# Fitting an antibody to a DUF2551 domain-containing protein

The antibody in this study covers a largely helical surface of a DUF2551 domain-containing protein, where hydrophobic side chains lie among lysines and glutamates, with loops at the edges. All structures and binding outcomes are computed, and none has been checked by experiment.

Target sequence: MGSIRSKIKSRVEKFIEVDSTGYRRAILCIFIKVKKATIDELHEMLGKKYNVSRNTVASMVGYIHSKLGILRSHKESYKTPMVYTLREEYLDLLMKVVNTPPESSNDAIA

Starting antibody variable domains: VH: EVQLVQSGAEVKKPGSSVKVSCKASGYKFTSDLIHWVRQAPGQGLEWIGYILASSSMPKYAQKFQGRVTLTSDKSTSTAYMELSSLRSEDTAVYYCARSDILDQYFDVWGQGTTVTVSS VL: DIQMTQSPSSLSASVGDRVTITCRASEHNYNFLSWYQQKPGKVPKLLIYNANNLHEGVPSRFSGSGSGTDFTLTISSLQPEDVATYYCQHNNVIDTTFGQGTRLEIK

Co-folded model of the target and the binder:
Amino acid sequence: MGSIRSKIKSRVEKFIEVDSTGYRRAILCIFIKVKKATIDELHEMLGKKYNVSRNTVASMVGYIHSKLGILRSHKESYKTPMVYTLREEYLDLLMKVVNTPPESSNDAIA
Amino acid sequence: EVQLVQSGAEVKKPGSSVKVSCKASGYKFTSDLIHWVRQAPGQGLEWIGYILASSSMPKYAQKFQGRVTLTSDKSTSTAYMELSSLRSEDTAVYYCARSDILDQYFDVWGQGTTVTVSS
Amino acid sequence: DIQMTQSPSSLSASVGDRVTITCRASEHNYNFLSWYQQKPGKVPKLLIYNANNLHEGVPSRFSGSGSGTDFTLTISSLQPEDVATYYCQHNNVIDTTFGQGTRLEIK
């Protein structure tokens, strides 16, 4: 539905808009490339560029899952790590949002 | 000390396949991307695709979709590019290059592998 | 796919000149633009990443600028060792596109 996609797009845009460290955008870019990951895998990938804790990564992935609604989650068993998978119907939307230059604060003031 | 070392030159006939290797040293194959870029004689750079080395997950440029296969072997830190149904237009120097998963600029390049396709 | 057009396709300049090479993208996009130098018979070498960041070990006479669709590589004072072909490169998270190249020669 177009209105559902529009709401998700708006949520993702706002999520990136306040990203002063850049790691919010970075997590989304990783999901676009790998499609699915565990928290430990994401933490390792982010750690190449960012000094970010595992707890911070876990908190942010949880937010992306529960508030943005663009991930599925799955456990193979109770003792295995949660696997987060990008919902493929939003791949094109995410590509557009992460590639859009941020607006300057001067342009945002009416 | 980070290096990408490629396999040697190849001479191939039209219709055959070529497989070029790219061995990384000085770092471990993890979340980095290994890209493949070619350059025909006197021509510019042309991107072929990348492979996410840790998971062997490839992405191909549309022009090469269906003819190229990118693979990797984590145990040897080696990436491979196989190009099938070779034509004379595929004569080029083939480079591998590394990028970070988050930023796709190529900070380390292999020495290049010359592939010549002739009858 | 985003198209990248470099200009000029070739140029000739004197030692000490200020040299400007431009790269134009077909679409407005993020600053995922890099510049490479390729000397004859050599592999390409990264100069500038993310539009304006100088790669480690690159002389300070090289600089990058621009955003959106228009990007510029500048050599503030041309040196004899700068004879090369220069390429811009854009990526959109997944895909990569090179410009066609600009040959730079010394008069």

Residues are numbered sequentially along each chain, rather than by an antibody convention. Those marked heavy or light belong to the antibody. Each mutant is compared with the parent sequence, the best design up to that point.

Initially, the heavy chain's third binding loop, CDR-H3, lies against target Ile30, Lys33, Met45, Leu46 and Lys49. The light chain reaches target Cys29, Ile32 and the stretch from Met95 to Pro102.

## Heavy Asp100 to Ser, heavy Leu102 to Val, light Tyr30 to Asn

Predicted binding is essentially unchanged, so the parent stays. In CDR-H3, heavy Ser100 gives up a marginal contact with target Lys48. The shorter heavy Val102 keeps target Ala26 and Ile30 but no longer reaches Leu46, Lys49 or Tyr50. In CDR-L1, light Asn30 trades target Arg25, Pro101 and Pro102 for Asn99. The contacts do not explain why these losses are tolerated.

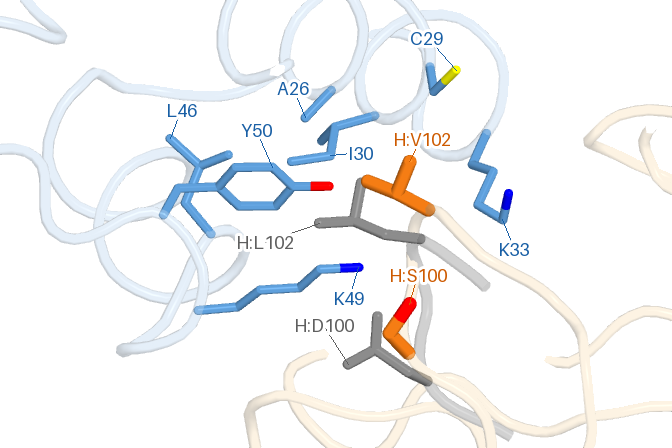
Heavy Leu102 to Val and Asp100 to Ser, with old side chains gray, new ones orange, and target residues including Ile30, Leu46 and Lys49 blue. Each close-up shows one of several predicted models, with close polar atoms joined by dashes; some don't hold up in repeat predictions, and the text doesn't count them.

## Light Asn92 to Ala

This mutant is expected to be a weaker binder and is dropped. Light Asn92, in CDR-L3, rests against target Asn99, which alanine only grazes. Cutting the side chain back to a methyl group probably removes useful packing.

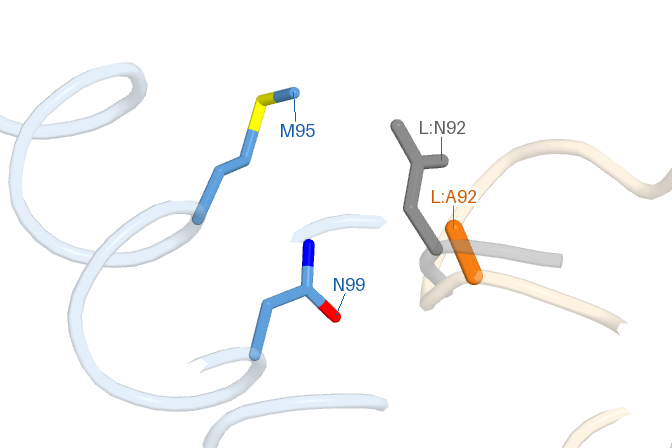
Light Asn92 to Ala, with target Met95 and Asn99.

## Heavy Asp100 to Glu

The modelled interface improves, and this mutant becomes the parent sequence. The CDR-H3 residue itself merely swaps a faint contact with target Lys48 for one with Lys33. Elsewhere, heavy Lys28 gains a salt bridge to target Glu44 and heavy Asp103 a backbone hydrogen bond to target Lys33, while light Val93 loses its own bond to that lysine. The longer acid may therefore help indirectly, by changing how the loops settle.

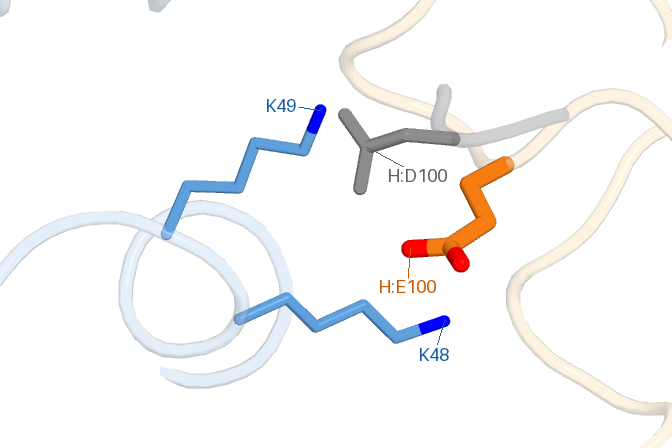
Heavy Asp100 to Glu, with target Lys48 and Lys49.

## Heavy Tyr105 to Leu, light Tyr30 to Asp, light Asn92 to Lys

Predicted binding is sharply reduced, and the parent is kept. Light Tyr30 spreads across target Arg25, Asn99, Pro101, Pro102 and Ile109, whereas aspartate retains only Pro101. Light Lys92 still touches target Asn99, but both light positions lose their backbone hydrogen bonds to it. Heavy position 105, in CDR-H3, makes no lasting target contact either way. The weakened light-chain contacts are a plausible cause, though no mutation is isolated.

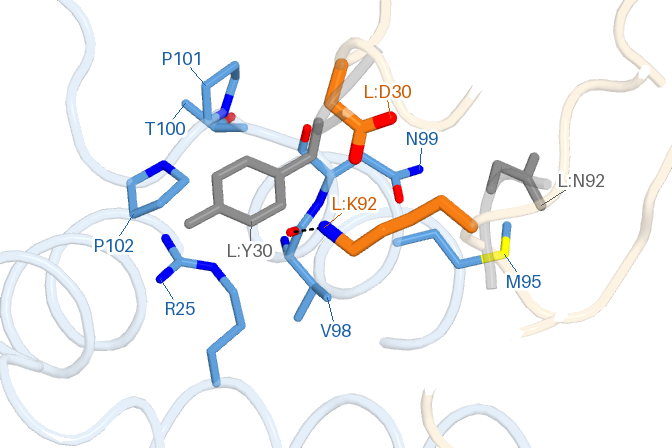
Light Tyr30 to Asp and Asn92 to Lys, with target Arg25, Asn99 and Pro101.

## Heavy Asp103 to Tyr

The mutant ranks far worse and is discarded. Tyrosine lies against target Lys49, but the backbone hydrogen bond from this CDR-H3 position to target Lys33 disappears. The antibody shifts, and neighbouring heavy Leu102 loses target Leu46, Lys49 and Tyr50. New hydrogen bonds from other residues to target Lys33 do not compensate. A bulky neutral ring seems a poor substitute for a small acid among these lysines.

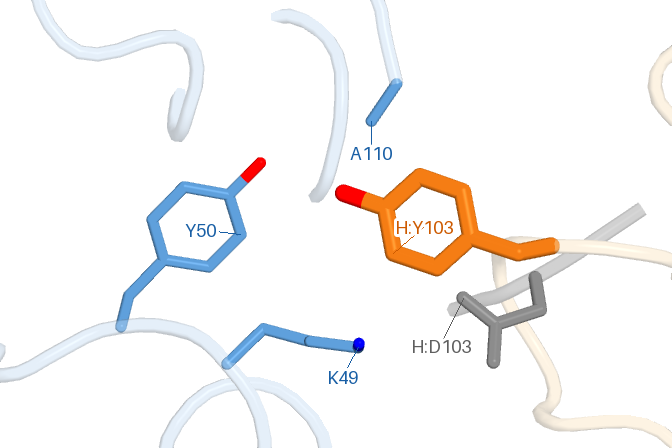
Heavy Asp103 to Tyr, with target Lys49 and Tyr50.

## Heavy Leu33 to Glu, heavy Asp103 to Tyr, light Val93 to Gln

This combination is predicted to bind worse and is not kept. Heavy Glu33, in CDR-H1, adds a salt bridge to target Lys33, and heavy Tyr103 hydrogen-bonds to the backbone of target Lys48. In CDR-L3, light Gln93 gains a backbone bond to target Lys33 but stops packing against it and Ile32. The antibody again shifts, this time breaking salt bridges to target Glu44 and Lys48. New polar contacts can come at the expense of existing ones.

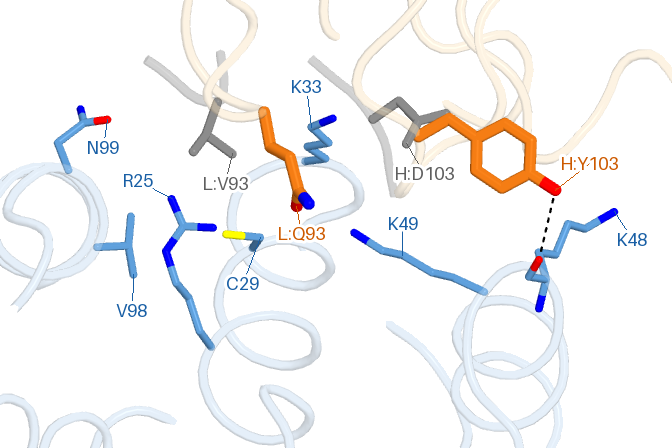
Light Val93 to Gln and heavy Asp103 to Tyr, with target Cys29, Lys33 and Lys49.

## Heavy Asp32 to Tyr, heavy Asp103 to Thr, light Asn92 to Asp

A much weaker binder is expected, so the parent stands. The mutant cannot be placed reliably on the target, leaving its contacts unknown. In the parent, heavy Asp32 of CDR-H1 pairs with target Lys48, while heavy Asp103 and light Asn92 make backbone bonds to target Lys33 and Asn99, respectively. Disturbing all these sites together may be too much.

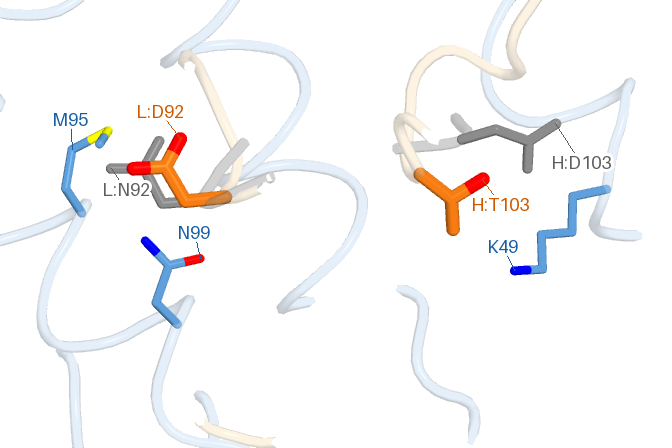
Light Asn92 to Asp and heavy Asp103 to Thr, with target Lys49, Met95 and Asn99.

## Heavy Leu33 to Phe, light Tyr30 to Met, light Asn91 to Lys

The modelled interface deteriorates, and the mutations are dropped. Heavy Phe33 meets target Lys33 as leucine does. Light Met30 covers much the same loop as tyrosine but lacks its backbone bond to target Asn99. Light Lys91, in CDR-L3, loses a faint contact with that asparagine. These modest differences identify no clear culprit.

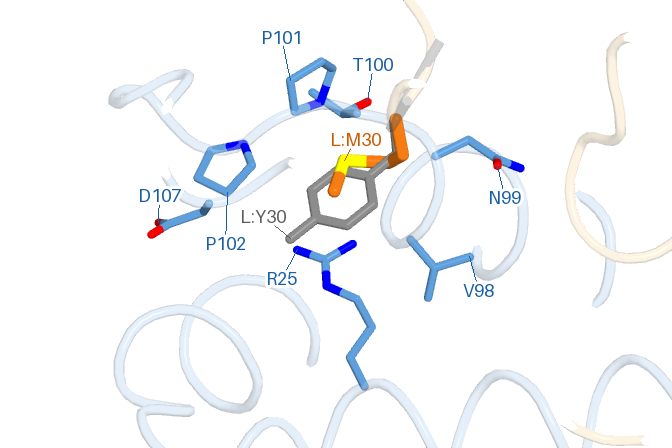
Light Tyr30 to Met, with target Arg25 and the stretch from Val98 to Pro102.

## Heavy Tyr50 to Leu, light His28 to Thr, light Tyr30 to Glu

The mutant ranks about level with the parent, which is retained. Heavy Leu50, in CDR-H2, loses a slight contact with target Lys33, and light Thr28, in CDR-L1, leaves target Pro101. Light Glu30 gives up the target prolines but keeps the backbone bond to Asn99 and forms a salt bridge with Arg25. Charge pairing may offset the lost packing.

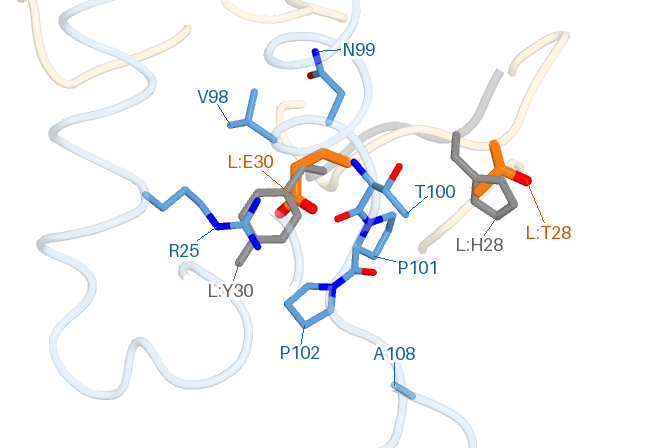
Light Tyr30 to Glu and His28 to Thr, with target Arg25, Asn99 and Pro101.

## Heavy Leu52 to Phe, heavy Ile101 to Val, light Val93 to Leu

Predicted binding is improved, and all three mutations enter the parent sequence. In CDR-H2, the larger heavy Phe52 reaches target Met45 as well as Val34. In CDR-H3, heavy Val101 keeps its backbone bond to target Lys33 and its contact with Met45, and now meets Ile30 and Val34. Light Leu93 stays against target Cys29 and Ile32. Heavy Ser54 also gains a hydrogen bond to target Glu41. Together, the mutations appear to fit the hydrophobic patch more closely.

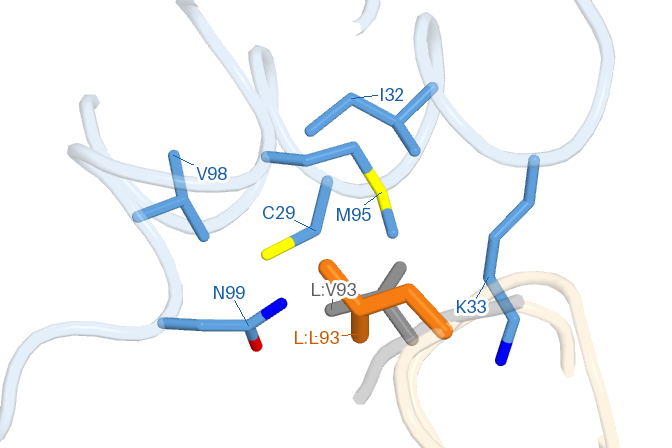
Light Val93 to Leu, with target Cys29, Ile32 and Lys33.

## Heavy Lys28 to Arg, heavy Ser31 to Met, light Asn29 to Ile

Predicted binding hardly moves, and the parent remains. In CDR-H1, heavy Arg28 preserves the salt bridge to target Glu44, while heavy Met31 exchanges a hydrogen bond to target Lys48 for packing against Glu41 and Glu44. Light Ile29, in CDR-L1, loses a marginal contact with target Asn99. Gains and losses may simply cancel.

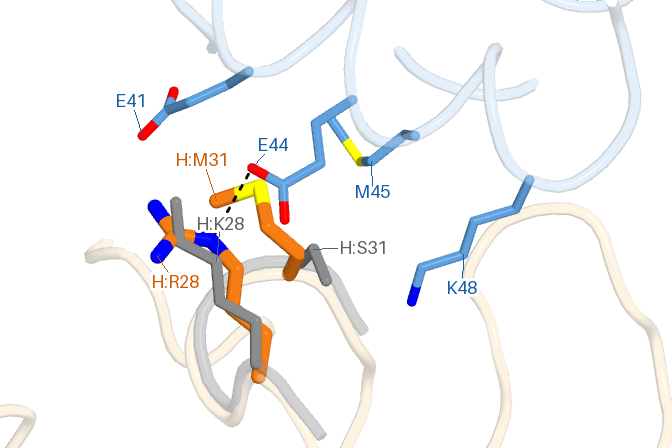
Heavy Ser31 to Met and Lys28 to Arg, with target Glu41, Glu44 and Lys48.

## Heavy Asp32 to Gly, heavy Ser55 to Ala, heavy Glu100 to Lys

This mutant ranks worse and is set aside. Heavy Gly32 loses the salt bridge to target Lys48. Heavy Glu100 pairs with target Lys49 in the current parent, and lysine breaks that link; the bridge from heavy Asp103 to Lys49 goes too. Heavy Ala55, in CDR-H2, gains contact with target Lys36. Removing acids and adding positive charge beside target lysines probably outweighs that gain.

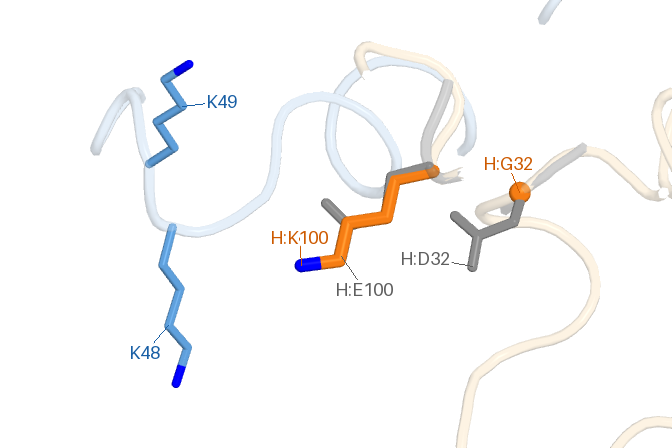
Heavy Glu100 to Lys and Asp32 to Gly, with target Lys48 and Lys49.

## Heavy Met57 to Phe, light Tyr30 to His, light Asn92 to Ile

No clear change in binding is predicted, so the parent carries on. Heavy Phe57, in CDR-H2, keeps target Lys35 and swaps Lys36 for Val34. Light His30 covers less of the target loop but hydrogen-bonds to the backbone of Asn99, which light Ile92 only brushes. The new bond may compensate, so light Asn92 is not indispensable in every setting.

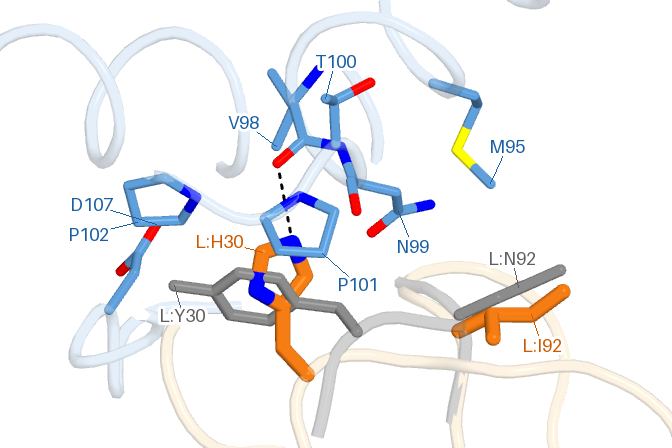
Light Tyr30 to His and Asn92 to Ile, with target Met95, Asn99 and Pro101.

## Heavy Ser31 to Met, heavy Ser55 to Asn, heavy Met57 to Val

The mutant is expected to be a stronger binder and becomes the parent sequence. Heavy Met31 again gives up the bond to target Lys48, now lying against Met45 as well as Glu41 and Glu44. Where serine only grazes target Val34, heavy Asn55 hydrogen-bonds to the backbone of Val34 and Lys36. The smaller heavy Val57 keeps target Lys35 but releases Lys36. The asparagine's bonds are a plausible source of the gain, since heavy Met31 brings no net benefit in its earlier combination, but neither is tested alone.

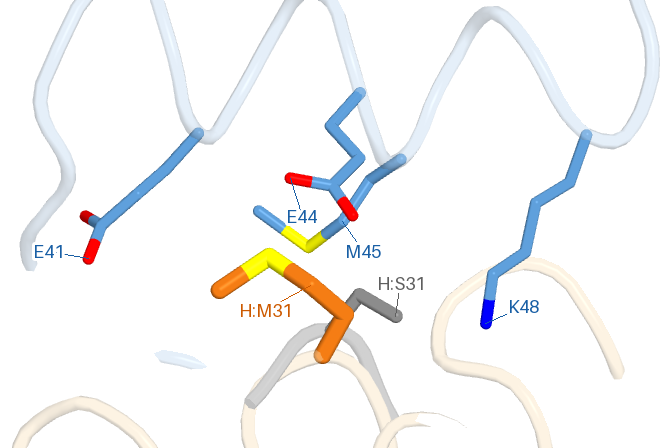
Heavy Ser31 to Met, with target Glu41, Glu44, Met45 and Lys48.

## Heavy Met31 to Leu, heavy Asp32 to Tyr, light Asp95 to Leu

Predicted binding stays about the same, and the parent is kept. Heavy Leu31 touches target Glu44 and Lys48 but leaves Glu41 and Met45. Heavy Tyr32 replaces the salt bridge to target Lys48 with a hydrogen bond and packing, which may serve similarly. Light position 95, in CDR-L3, has no stable target contact with either side chain.

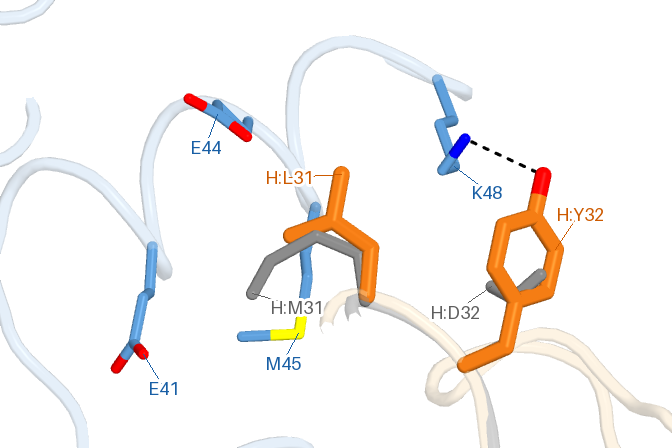
Heavy Met31 to Leu and Asp32 to Tyr, with target Glu44, Met45 and Lys48.

## What the target wants from a binder

The best design carries heavy Met31, Phe52, Asn55, Val57, Glu100 and Val101, with light Leu93. It ranks far better than the starting antibody, and its interface is modelled with confidence.

Final sequence: VH: EVQLVQSGAEVKKPGSSVKVSCKASGYKFTMDLIHWVRQAPGQGLEWIGYIFASNSVPKYAQKFQGRVTLTSDKSTSTAYMELSSLRSEDTAVYYCARSEVLDQYFDVWGQGTTVTVSS VL: DIQMTQSPSSLSASVGDRVTITCRASEHNYNFLSWYQQKPGKVPKLLIYNANNLHEGVPSRFSGSGSGTDFTLTISSLQPEDVATYYCQHNNLIDTTFGQGTRLEIK

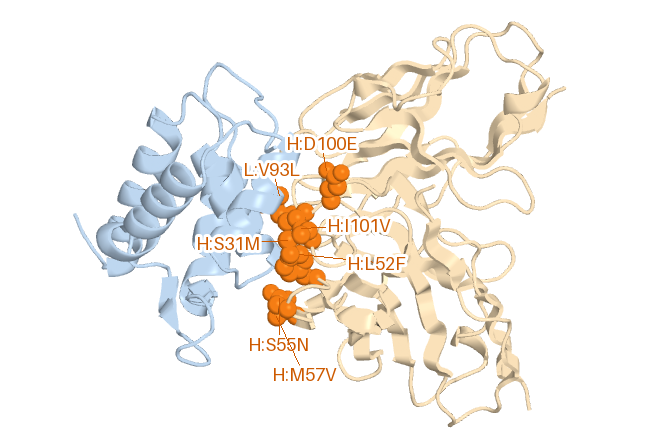
The final complex, with the target pale blue, the antibody pale orange and side chains that differ from the start as orange spheres.

The predictions favor hydrophobic side chains at the centre. Heavy Phe52, Val101 and Leu102 cover target Ile30, Val34, Met45 and Leu46, with heavy Met31 alongside. Light Leu93 and Ile94 cover target Cys29, Ile32 and Met95. Fit seems to matter more than size, as the favored mutations both enlarge and shrink side chains.

Around this centre, they favor complementary charge: heavy Glu100 and Asp103 facing target Lys49, an acid or hydrogen-bonding tyrosine at heavy 32 facing target Lys48, and a basic residue at heavy 28 facing target Glu44. Polar heavy Tyr50, Ser54 and Asn55 add hydrogen bonds to the target's Glu41 and its backbone from Lys33 to Lys36. Light position 30 accepts several side chains in combination, and the tolerated mutants all keep some contact with target Asn99.

The clearest mutations to avoid are heavy Asp103 to Tyr and light Asn92 to Ala, each unfavorable on its own. The predictions also disfavor combinations that strip acids away from the target's lysines or put a charge at light position 92.